Refining a minibinder against an asparagus coilin domain

Our target was the coilin N-terminal domain-containing protein from Asparagus officinalis: MEDPLRVRVVLDDRKMLTKSQRSEGLKHCWILLRPEIATISDLALLVYRSFNLQRSCPNGLLLSMDGFVLPPFESTCVLKDKDTIRVEHYCIALIF

We started from this 64-residue minibinder: SPPTPGDEALFQAQSRLFLAMFRAMSDAELEAKIRELEIDAAQGSRSAAVYIRELRKILAERRQ

A model of the two together, with the target as the first chain:
Amino acid sequence: MEDPLRVRVVLDDRKMLTKSQRSEGLKHCWILLRPEIATISDLALLVYRSFNLQRSCPNGLLLSMDGFVLPPFESTCVLKDKDTIRVEHYCIALIF
Amino acid sequence: SPPTPGDEALFQAQSRLFLAMFRAMSDAELEAKIRELEIDAAQGSRSAAVYIRELRKILAERRQ
């Protein structure tokens, strides 16, 4: 009975997206959370690839919700439909 | 540009590093962080609650 979850990603860093991507409104996007996306790390990788962030974010991404970084080893089962997830370039200071 | 196999390795390494950083915290550091997060969790932050759960698991493992 479970429908796939939809999460809204917010690509918060101005230099994260290209001018073309920003003009298409990709700063705020819905992502369908398919079953193979089991961990927060898997979701981060999906975003990284879907938005071609390798150049702008060479050290990877941090995902956060409610102002806290979501541990990448954590299950996506902690997410609910229509949760908003902030995406930032990897910075260890944001963890603490 | 197309994704590479290195992308998967990057995110796996970051996941392992994140967990190792949690496990490197002292009991005092873990307890202090939990107290800080409890304010946000009481206000309804689900991500703060997830953090608290993970930090408490580490403390429990250390006590037996």
């Amino acid at each position: 009975m479970e429908d796939p979850l939809r999460v809204r990603v917010v690509l918060d860093d101005r230099k994260m997206l290209t001018k073309s991507q920003r003009s298409e409104g990709l700063k705020h996007c819905w992502i369908l959370l398919r079953p193979e996306i089991a961990t927060i790390s898997d979701l981060a990788l999906l975003v990284y690839r879907s938005f071609n962030l390798q150049r702008s974010c060479p050290n990877g991404l941090l995902l956060s919700m409610d102002g806290f970084v979501l541990p990448p080893f954590e299950s996506t089962c902690v997410l609910k439909d229509k949760d908003t997830i902030r995406v930032e370039h990897y910075c260890i200071a944001l963890i603490f | 540009s197309p994704p590479t196999p290195g992308d998967e390795a990057l995110f796996q390494a970051q996941s392992r590093l994140f967990l190792a950083m949690f496990r490197a915290m002292s009991d005092a550091e873990l307890e202090a962080k939990i107290r800080e997060l409890e304010i946000d969790a009481a206000q309804g932050s689900r991500s703060a609650a997830v953090y608290i759960r993970e930090l408490r698991k580490i403390l429990a493992e250390r006590r037996q």

The binder's first helix lay across the target's helical Leu45, Tyr48 and Arg49 and its loops around Asn59 and Phe73. The third helix met a largely hydrophobic target loop running from Met65 to Glu74. Every structure and binding change here came from a prediction model's assessment of the interface, and none was measured. Each variant was made from the best binder so far, the parent sequence.

The first variant combined Leu17→Tyr, Phe18→Gly and Ser45→Arg. The binder's Phe18 had rested against the target's Val69, Pro71, Pro72 and Ile95, while the other two only grazed the surface. Predicted binding, given these substitutions, dropped sharply. No reliable bound arrangement emerged. Trading a well-packed ring for helix-weakening glycine was the likeliest cause, though it was never tested alone.

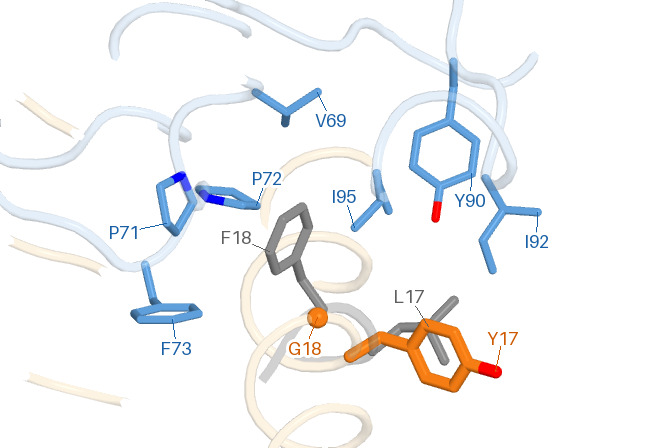
Phe18→Gly and Leu17→Tyr are laid onto the parent's pose, with old side chains gray, new ones orange, and target residues, including Pro71, Pro72 and Tyr90, blue. The close-ups each come from a single predicted structure, whose polar contacts are dashed; only those that persist from model to model count as bonds in the text.

Next came Phe18→Tyr, at that same hydrophobic patch, with Ser45→Gly, where serine had brushed the target's Asp66 and Phe68. With this pair, affinity was expected to decrease. Tyrosine kept the old ring's partners and added the target's Phe73, so the contacts did not explain the loss. Burying a hydroxyl or loosening the binder's loop may have carried a cost.

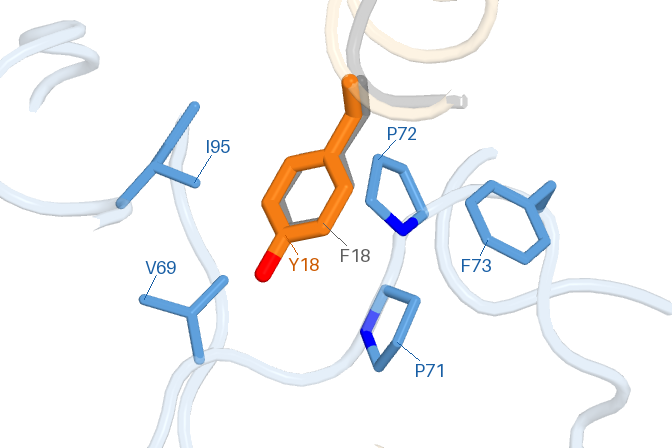
Phe18→Tyr is shown among the target's Val69, Pro71, Pro72, Phe73 and Ile95.

Asp7→Ile changed a residue early in the first helix that had leaned on the target's Tyr48. Grafting it onto the parent sequence loosened the modelled grip. Isoleucine touched the target's Leu45 as well as Tyr48, but with the target's Arg49 and Gln54 nearby, this spot probably suited a polar side chain better.

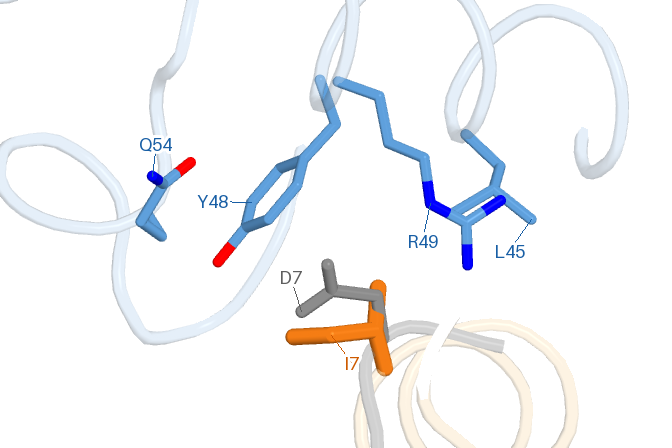
Asp7→Ile appears beside the target's Leu45, Tyr48, Arg49 and Gln54.

Another variant brought together Asp7→Glu, Ala13→Ser and Gln14→Arg. The aspartate had touched the target's Tyr48, the alanine had no lasting partner, and the glutamine had met the target's Tyr90 and hydrogen-bonded to its Asn59 backbone. From what the model said, the trio likely enhanced binding. The longer Glu7 formed a salt bridge with the target's Arg49 and a hydrogen bond with its Gln54, while Arg14 added hydrogen bonds to the target's Asn59 and Tyr90. The new serine stayed free. Extra reach plausibly helped, though no single substitution could be credited. All three were carried forward.

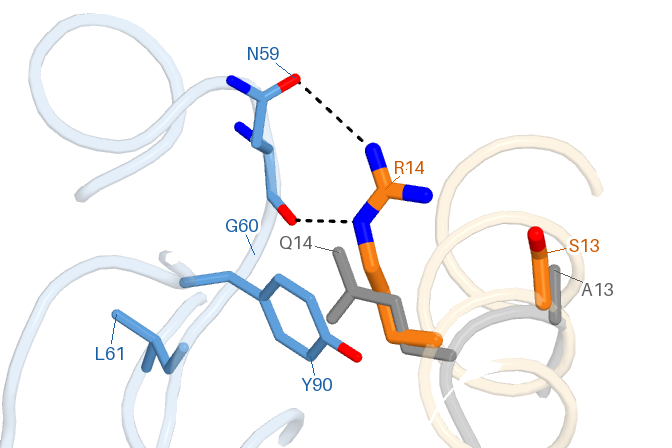
Gln14→Arg and Ala13→Ser are drawn with the target's Asn59, Gly60, Leu61 and Tyr90.

Then came Leu10→Phe, Leu19→Ile and Tyr51→Lys. The leucines had touched the target's Asn59 and Phe73, respectively. The tyrosine, in the third helix, had lain against the target's Val69 and Pro71 and hydrogen-bonded to its backbone at Val69 and Ile95. Computed affinity following these substitutions turned out far lower. The model could not place the binder with confidence. A charged lysine was probably a poor replacement for that ring, although the other changes may have contributed.

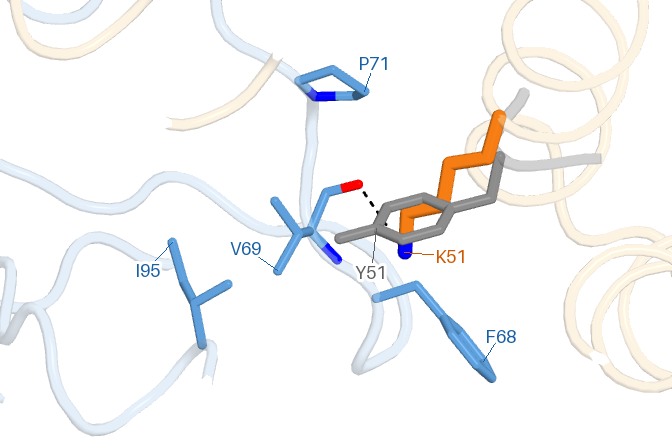
Tyr51→Lys is shown with the target's Phe68, Val69, Pro71 and Ile95.

Let's talk about Ser47→Val, in the third helix, where serine had touched the target's Met65 and hydrogen-bonded to its backbone. It helped predicted binding. Valine gave up that bond but nestled among the target's Met65, Phe68 and Leu70, suggesting that this greasy patch rewarded a small hydrophobic group. The gain came even though the binder's Arg14 lost its extra hydrogen bonds, and valine joined the parent sequence.

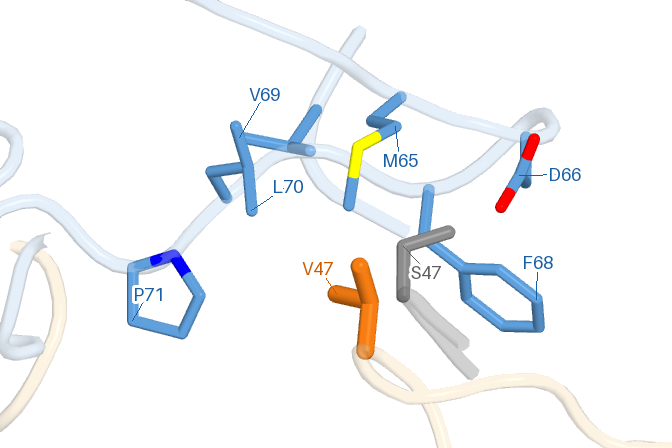
Ser47→Val appears against the target's Met65, Phe68 and Leu70.

Leu19→Tyr replaced a first-helix side chain resting on the target's Phe73. Modelled binding, given this substitution, stayed about level. Tyrosine kept that contact, and the binder's Phe22 also met the same ring, but the larger side chain apparently offered little extra. Leucine stayed.

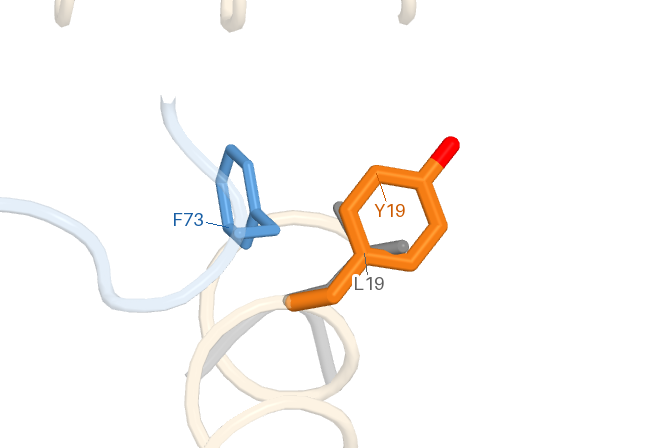
Leu19→Tyr is drawn next to the target's Phe73.

The next variant paired Arg14→Gln with Val47→Pro. Arginine had held the target's Asn59 backbone and Tyr90, and valine its Met65, Phe68 and Leu70. In the event of both changes, the model expected affinity to decrease. Proline kept valine's partners, while glutamine hydrogen-bonded to the target's Leu61 backbone instead, and the binder's Glu7 and Phe11 lost some of their earlier packing. Either that shift along the first helix or proline's rigid backbone could have been responsible.

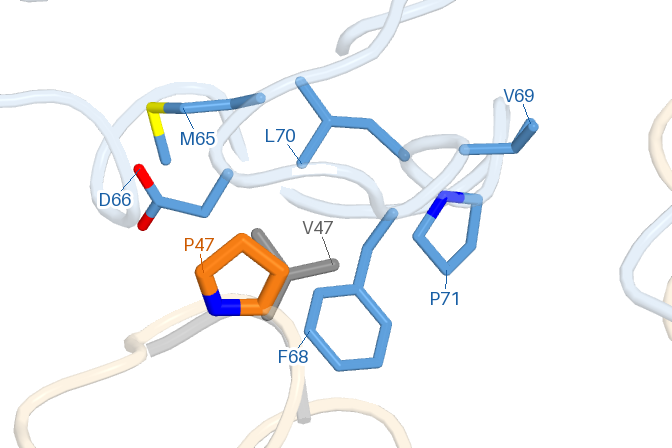
Val47→Pro is shown by the target's Met65, Phe68 and Leu70.

Phe11→Tyr added a hydroxyl to a first-helix ring seated among the target's Ala44, Leu45, Tyr48, Gly60 and Leu61. Putting it into the parent sequence weakened the predicted hold. Of those target residues, tyrosine kept only Ala44, while picking up Ser41. The pocket seemed too snug and nonpolar for the extra oxygen.

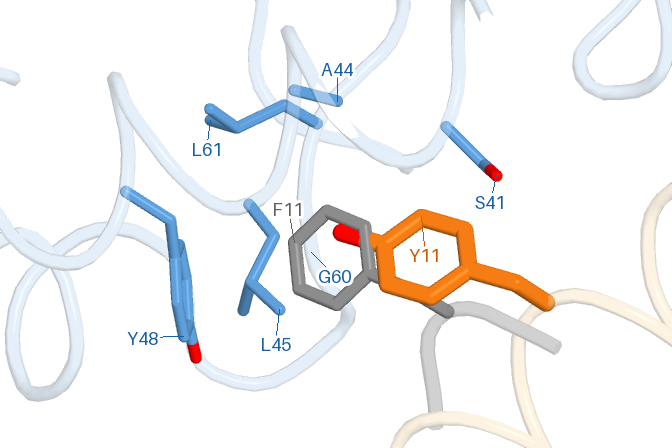
Phe11→Tyr appears with the target's Ser41, Ala44, Leu45, Tyr48, Gly60 and Leu61.

Ser15→Pro and Leu19→Ile arrived together. Serine had skimmed the target's Ser41, Pro72 and Phe73, and leucine had pressed on that same phenylalanine. According to the model, the pair likely diminished binding severely. There was no trustworthy pose to inspect. Proline in mid-helix breaks backbone hydrogen bonding, making it the natural suspect, but Leu19→Ile had also featured in an earlier large loss and could not be cleared.

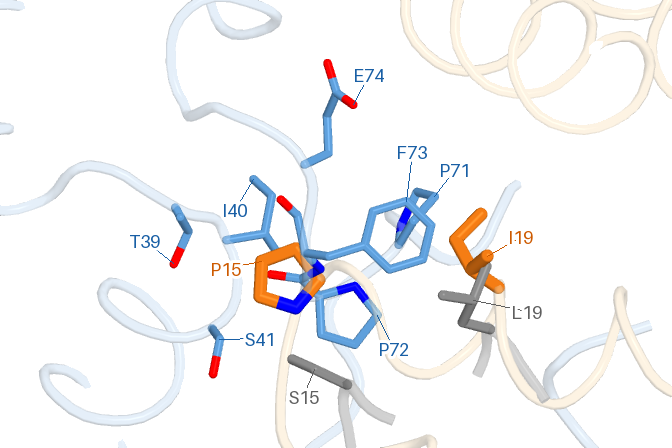
Ser15→Pro and Leu19→Ile are laid onto the parent's pose near the target's Ser41, Pro72 and Phe73.

Pro2→Glu came with Ser15→Thr. The proline's backbone had hydrogen-bonded to the target's Arg49, while the serine made only those glancing contacts. Predicted affinity following the pair turned out essentially unchanged. The backbone bond survived, presumably needing no particular side chain, and threonine settled against the target's Pro72 and Phe73 without evident benefit. Neither was kept.

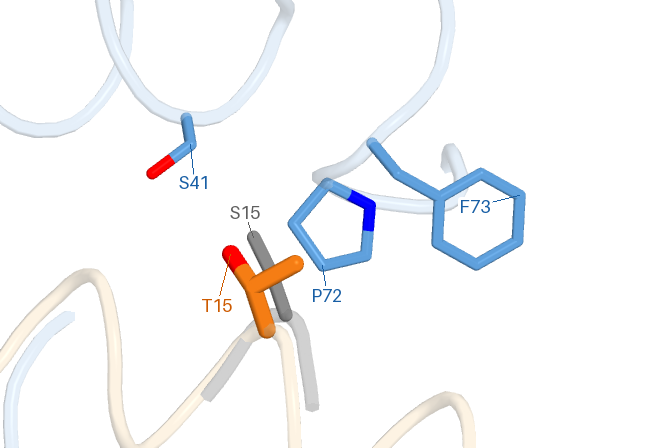
Ser15→Thr is drawn beside the target's Ser41, Pro72 and Phe73.

Now consider Glu7→Gln, where glutamate had touched the target's Tyr48, paired with its Arg49 and hydrogen-bonded to its Gln54. It hardly changed computed binding. Glutamine kept the packing and made a hydrogen bond to that arginine in place of the salt bridge, suggesting that length and polarity mattered more than charge. The parent sequence retained glutamate.

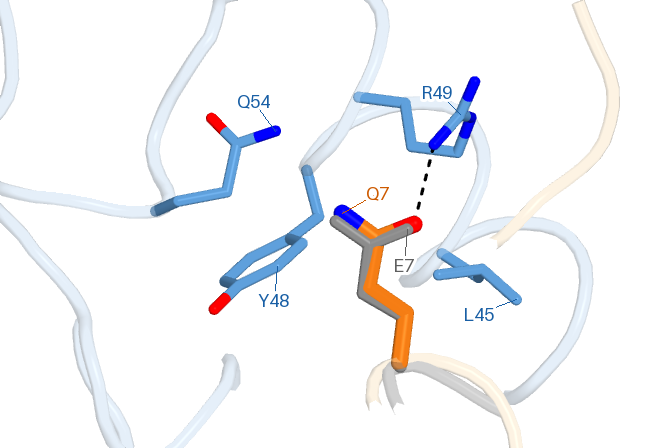
Glu7→Gln is shown with the target's Tyr48, Arg49 and Gln54.

Lys33→Arg took us to the second helix, where lysine had touched the target's Phe96. Binding, given this swap, held roughly steady in the prediction. Arginine merely brushed the target's Phe68, so the position was probably peripheral, and lysine remained.

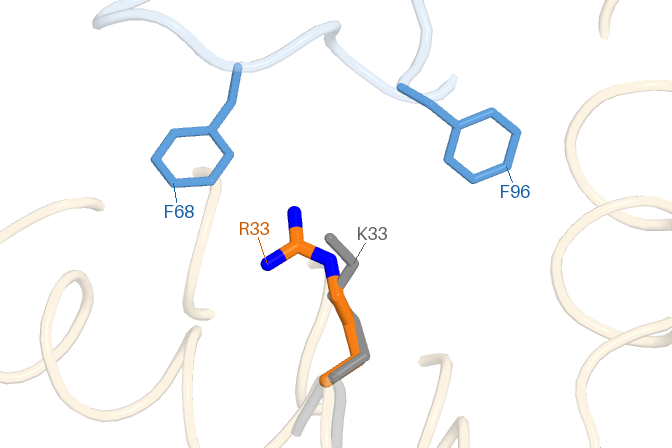
Lys33→Arg appears with the target's Phe68 and Phe96.

Met21→Lys and Phe22→Tyr altered the far end of the first helix, where methionine had contacted the target's Ile92 and Ile95, and phenylalanine its Phe96. With both in place, affinity was predicted to increase. Neither new residue held a steady target contact. Elsewhere, the binder's Ser15 gained a hydrogen bond to the target's Phe73 backbone and the binder's Tyr51 regained the target's Phe68, although the binder's Phe11 and Phe18 lost some packing. The binder may have seated itself differently, but the contacts gave no clear explanation. Both substitutions were carried forward.

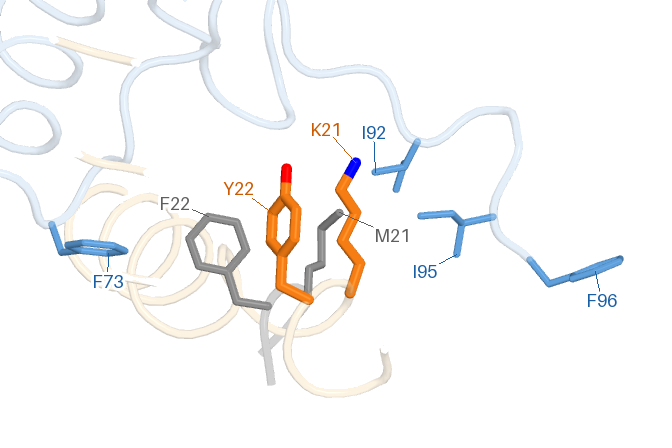
Met21→Lys and Phe22→Tyr are drawn with the target's Phe73, Ile92, Ile95 and Phe96.

Another variant combined Pro3→Gln, Ser15→Val and Val47→Tyr. Proline had touched the target's Leu45, serine its Pro72 and Phe73 backbone, and valine its Met65, Asp66, Phe68 and Leu70. Grafting these onto the parent sequence greatly loosened its modelled grip. No dependable complex was found. Tyrosine may have been too bulky for the space valine had filled, though its effect could not be separated from the others.

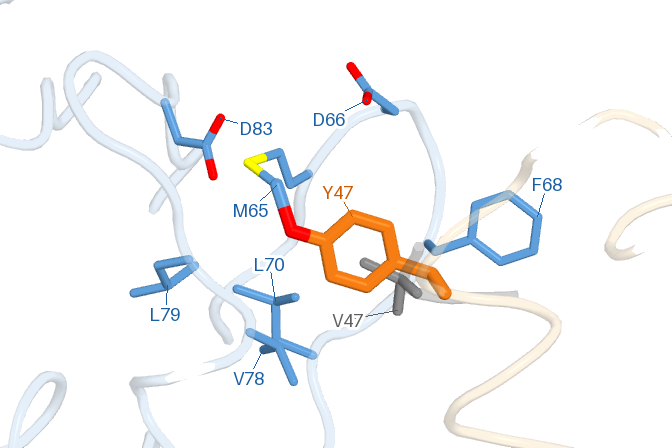
Val47→Tyr is shown among the target's Met65, Asp66, Phe68 and Leu70.

Leu19→Met revisited the leucine lying on the target's Phe73. From what the model said, it likely had little effect on binding. Methionine made the same contact, as tyrosine had, suggesting that several sizeable side chains could cover that ring. Leucine was retained.

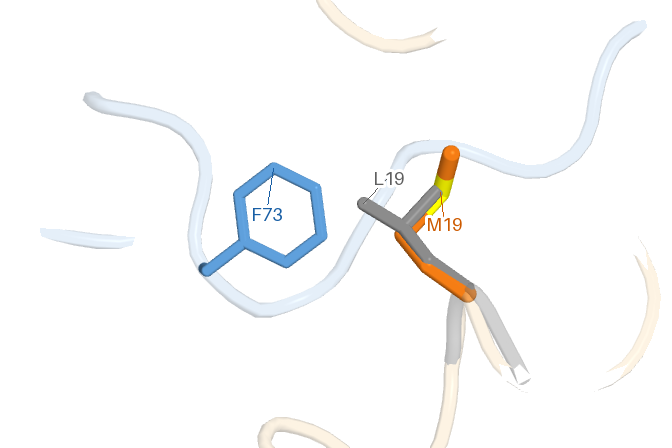
Leu19→Met appears beside the target's Phe73.

The best design therefore carried Asp7→Glu, Ala13→Ser, Gln14→Arg, Met21→Lys, Phe22→Tyr and Ser47→Val. Its interface was confidently modelled, and its predicted binding was far better than at the start. Its sequence was: SPPTPGEEALFQSRSRLFLAKYRAMSDAELEAKIRELEIDAAQGSRVAAVYIRELRKILAERRQ

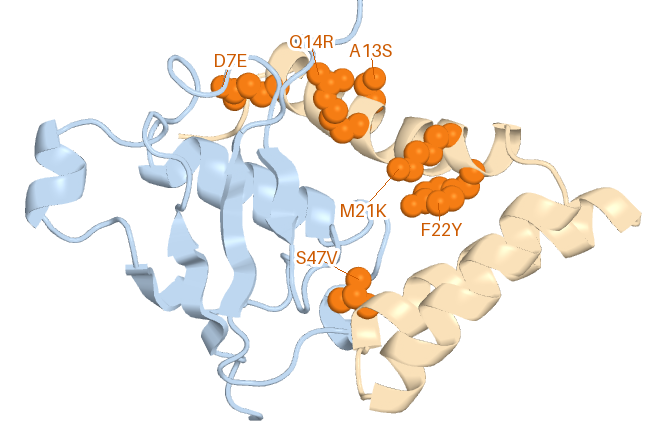
The whole final complex is shown with the target pale blue, the binder pale orange, and side chains that differ from the start as orange spheres.

So what did this target want? The predictions favored a hydrophobic interface built on the binder's Phe11, Phe18, Val47 and Tyr51. That meant plain phenylalanine rings against the target's Leu45 pocket and its Pro71–Pro72 loop, a compact nonpolar side chain by its Met65 and Leu70, and a tyrosine bonding to its Val69 backbone. The evidence for binder positions 18 and 51 came only from combined substitutions.

Around that center, they favored a long polar residue at binder position 7 and, less certainly, arginine at 14 and the lysine–tyrosine pair at 21 and 22. Serine or threonine served at 15, and leucine, methionine or tyrosine at 19. The binder's Arg46 and Arg53 formed salt bridges with the target's Asp83 and Glu74 but were never varied. The predictions argued against isoleucine at binder position 7 and a hydroxyl on the ring at 11. With the caution that these came alongside other changes, they also disfavored glycine or proline within the first helix, tyrosine at 18, proline or a bulky ring at 47, and lysine at 51.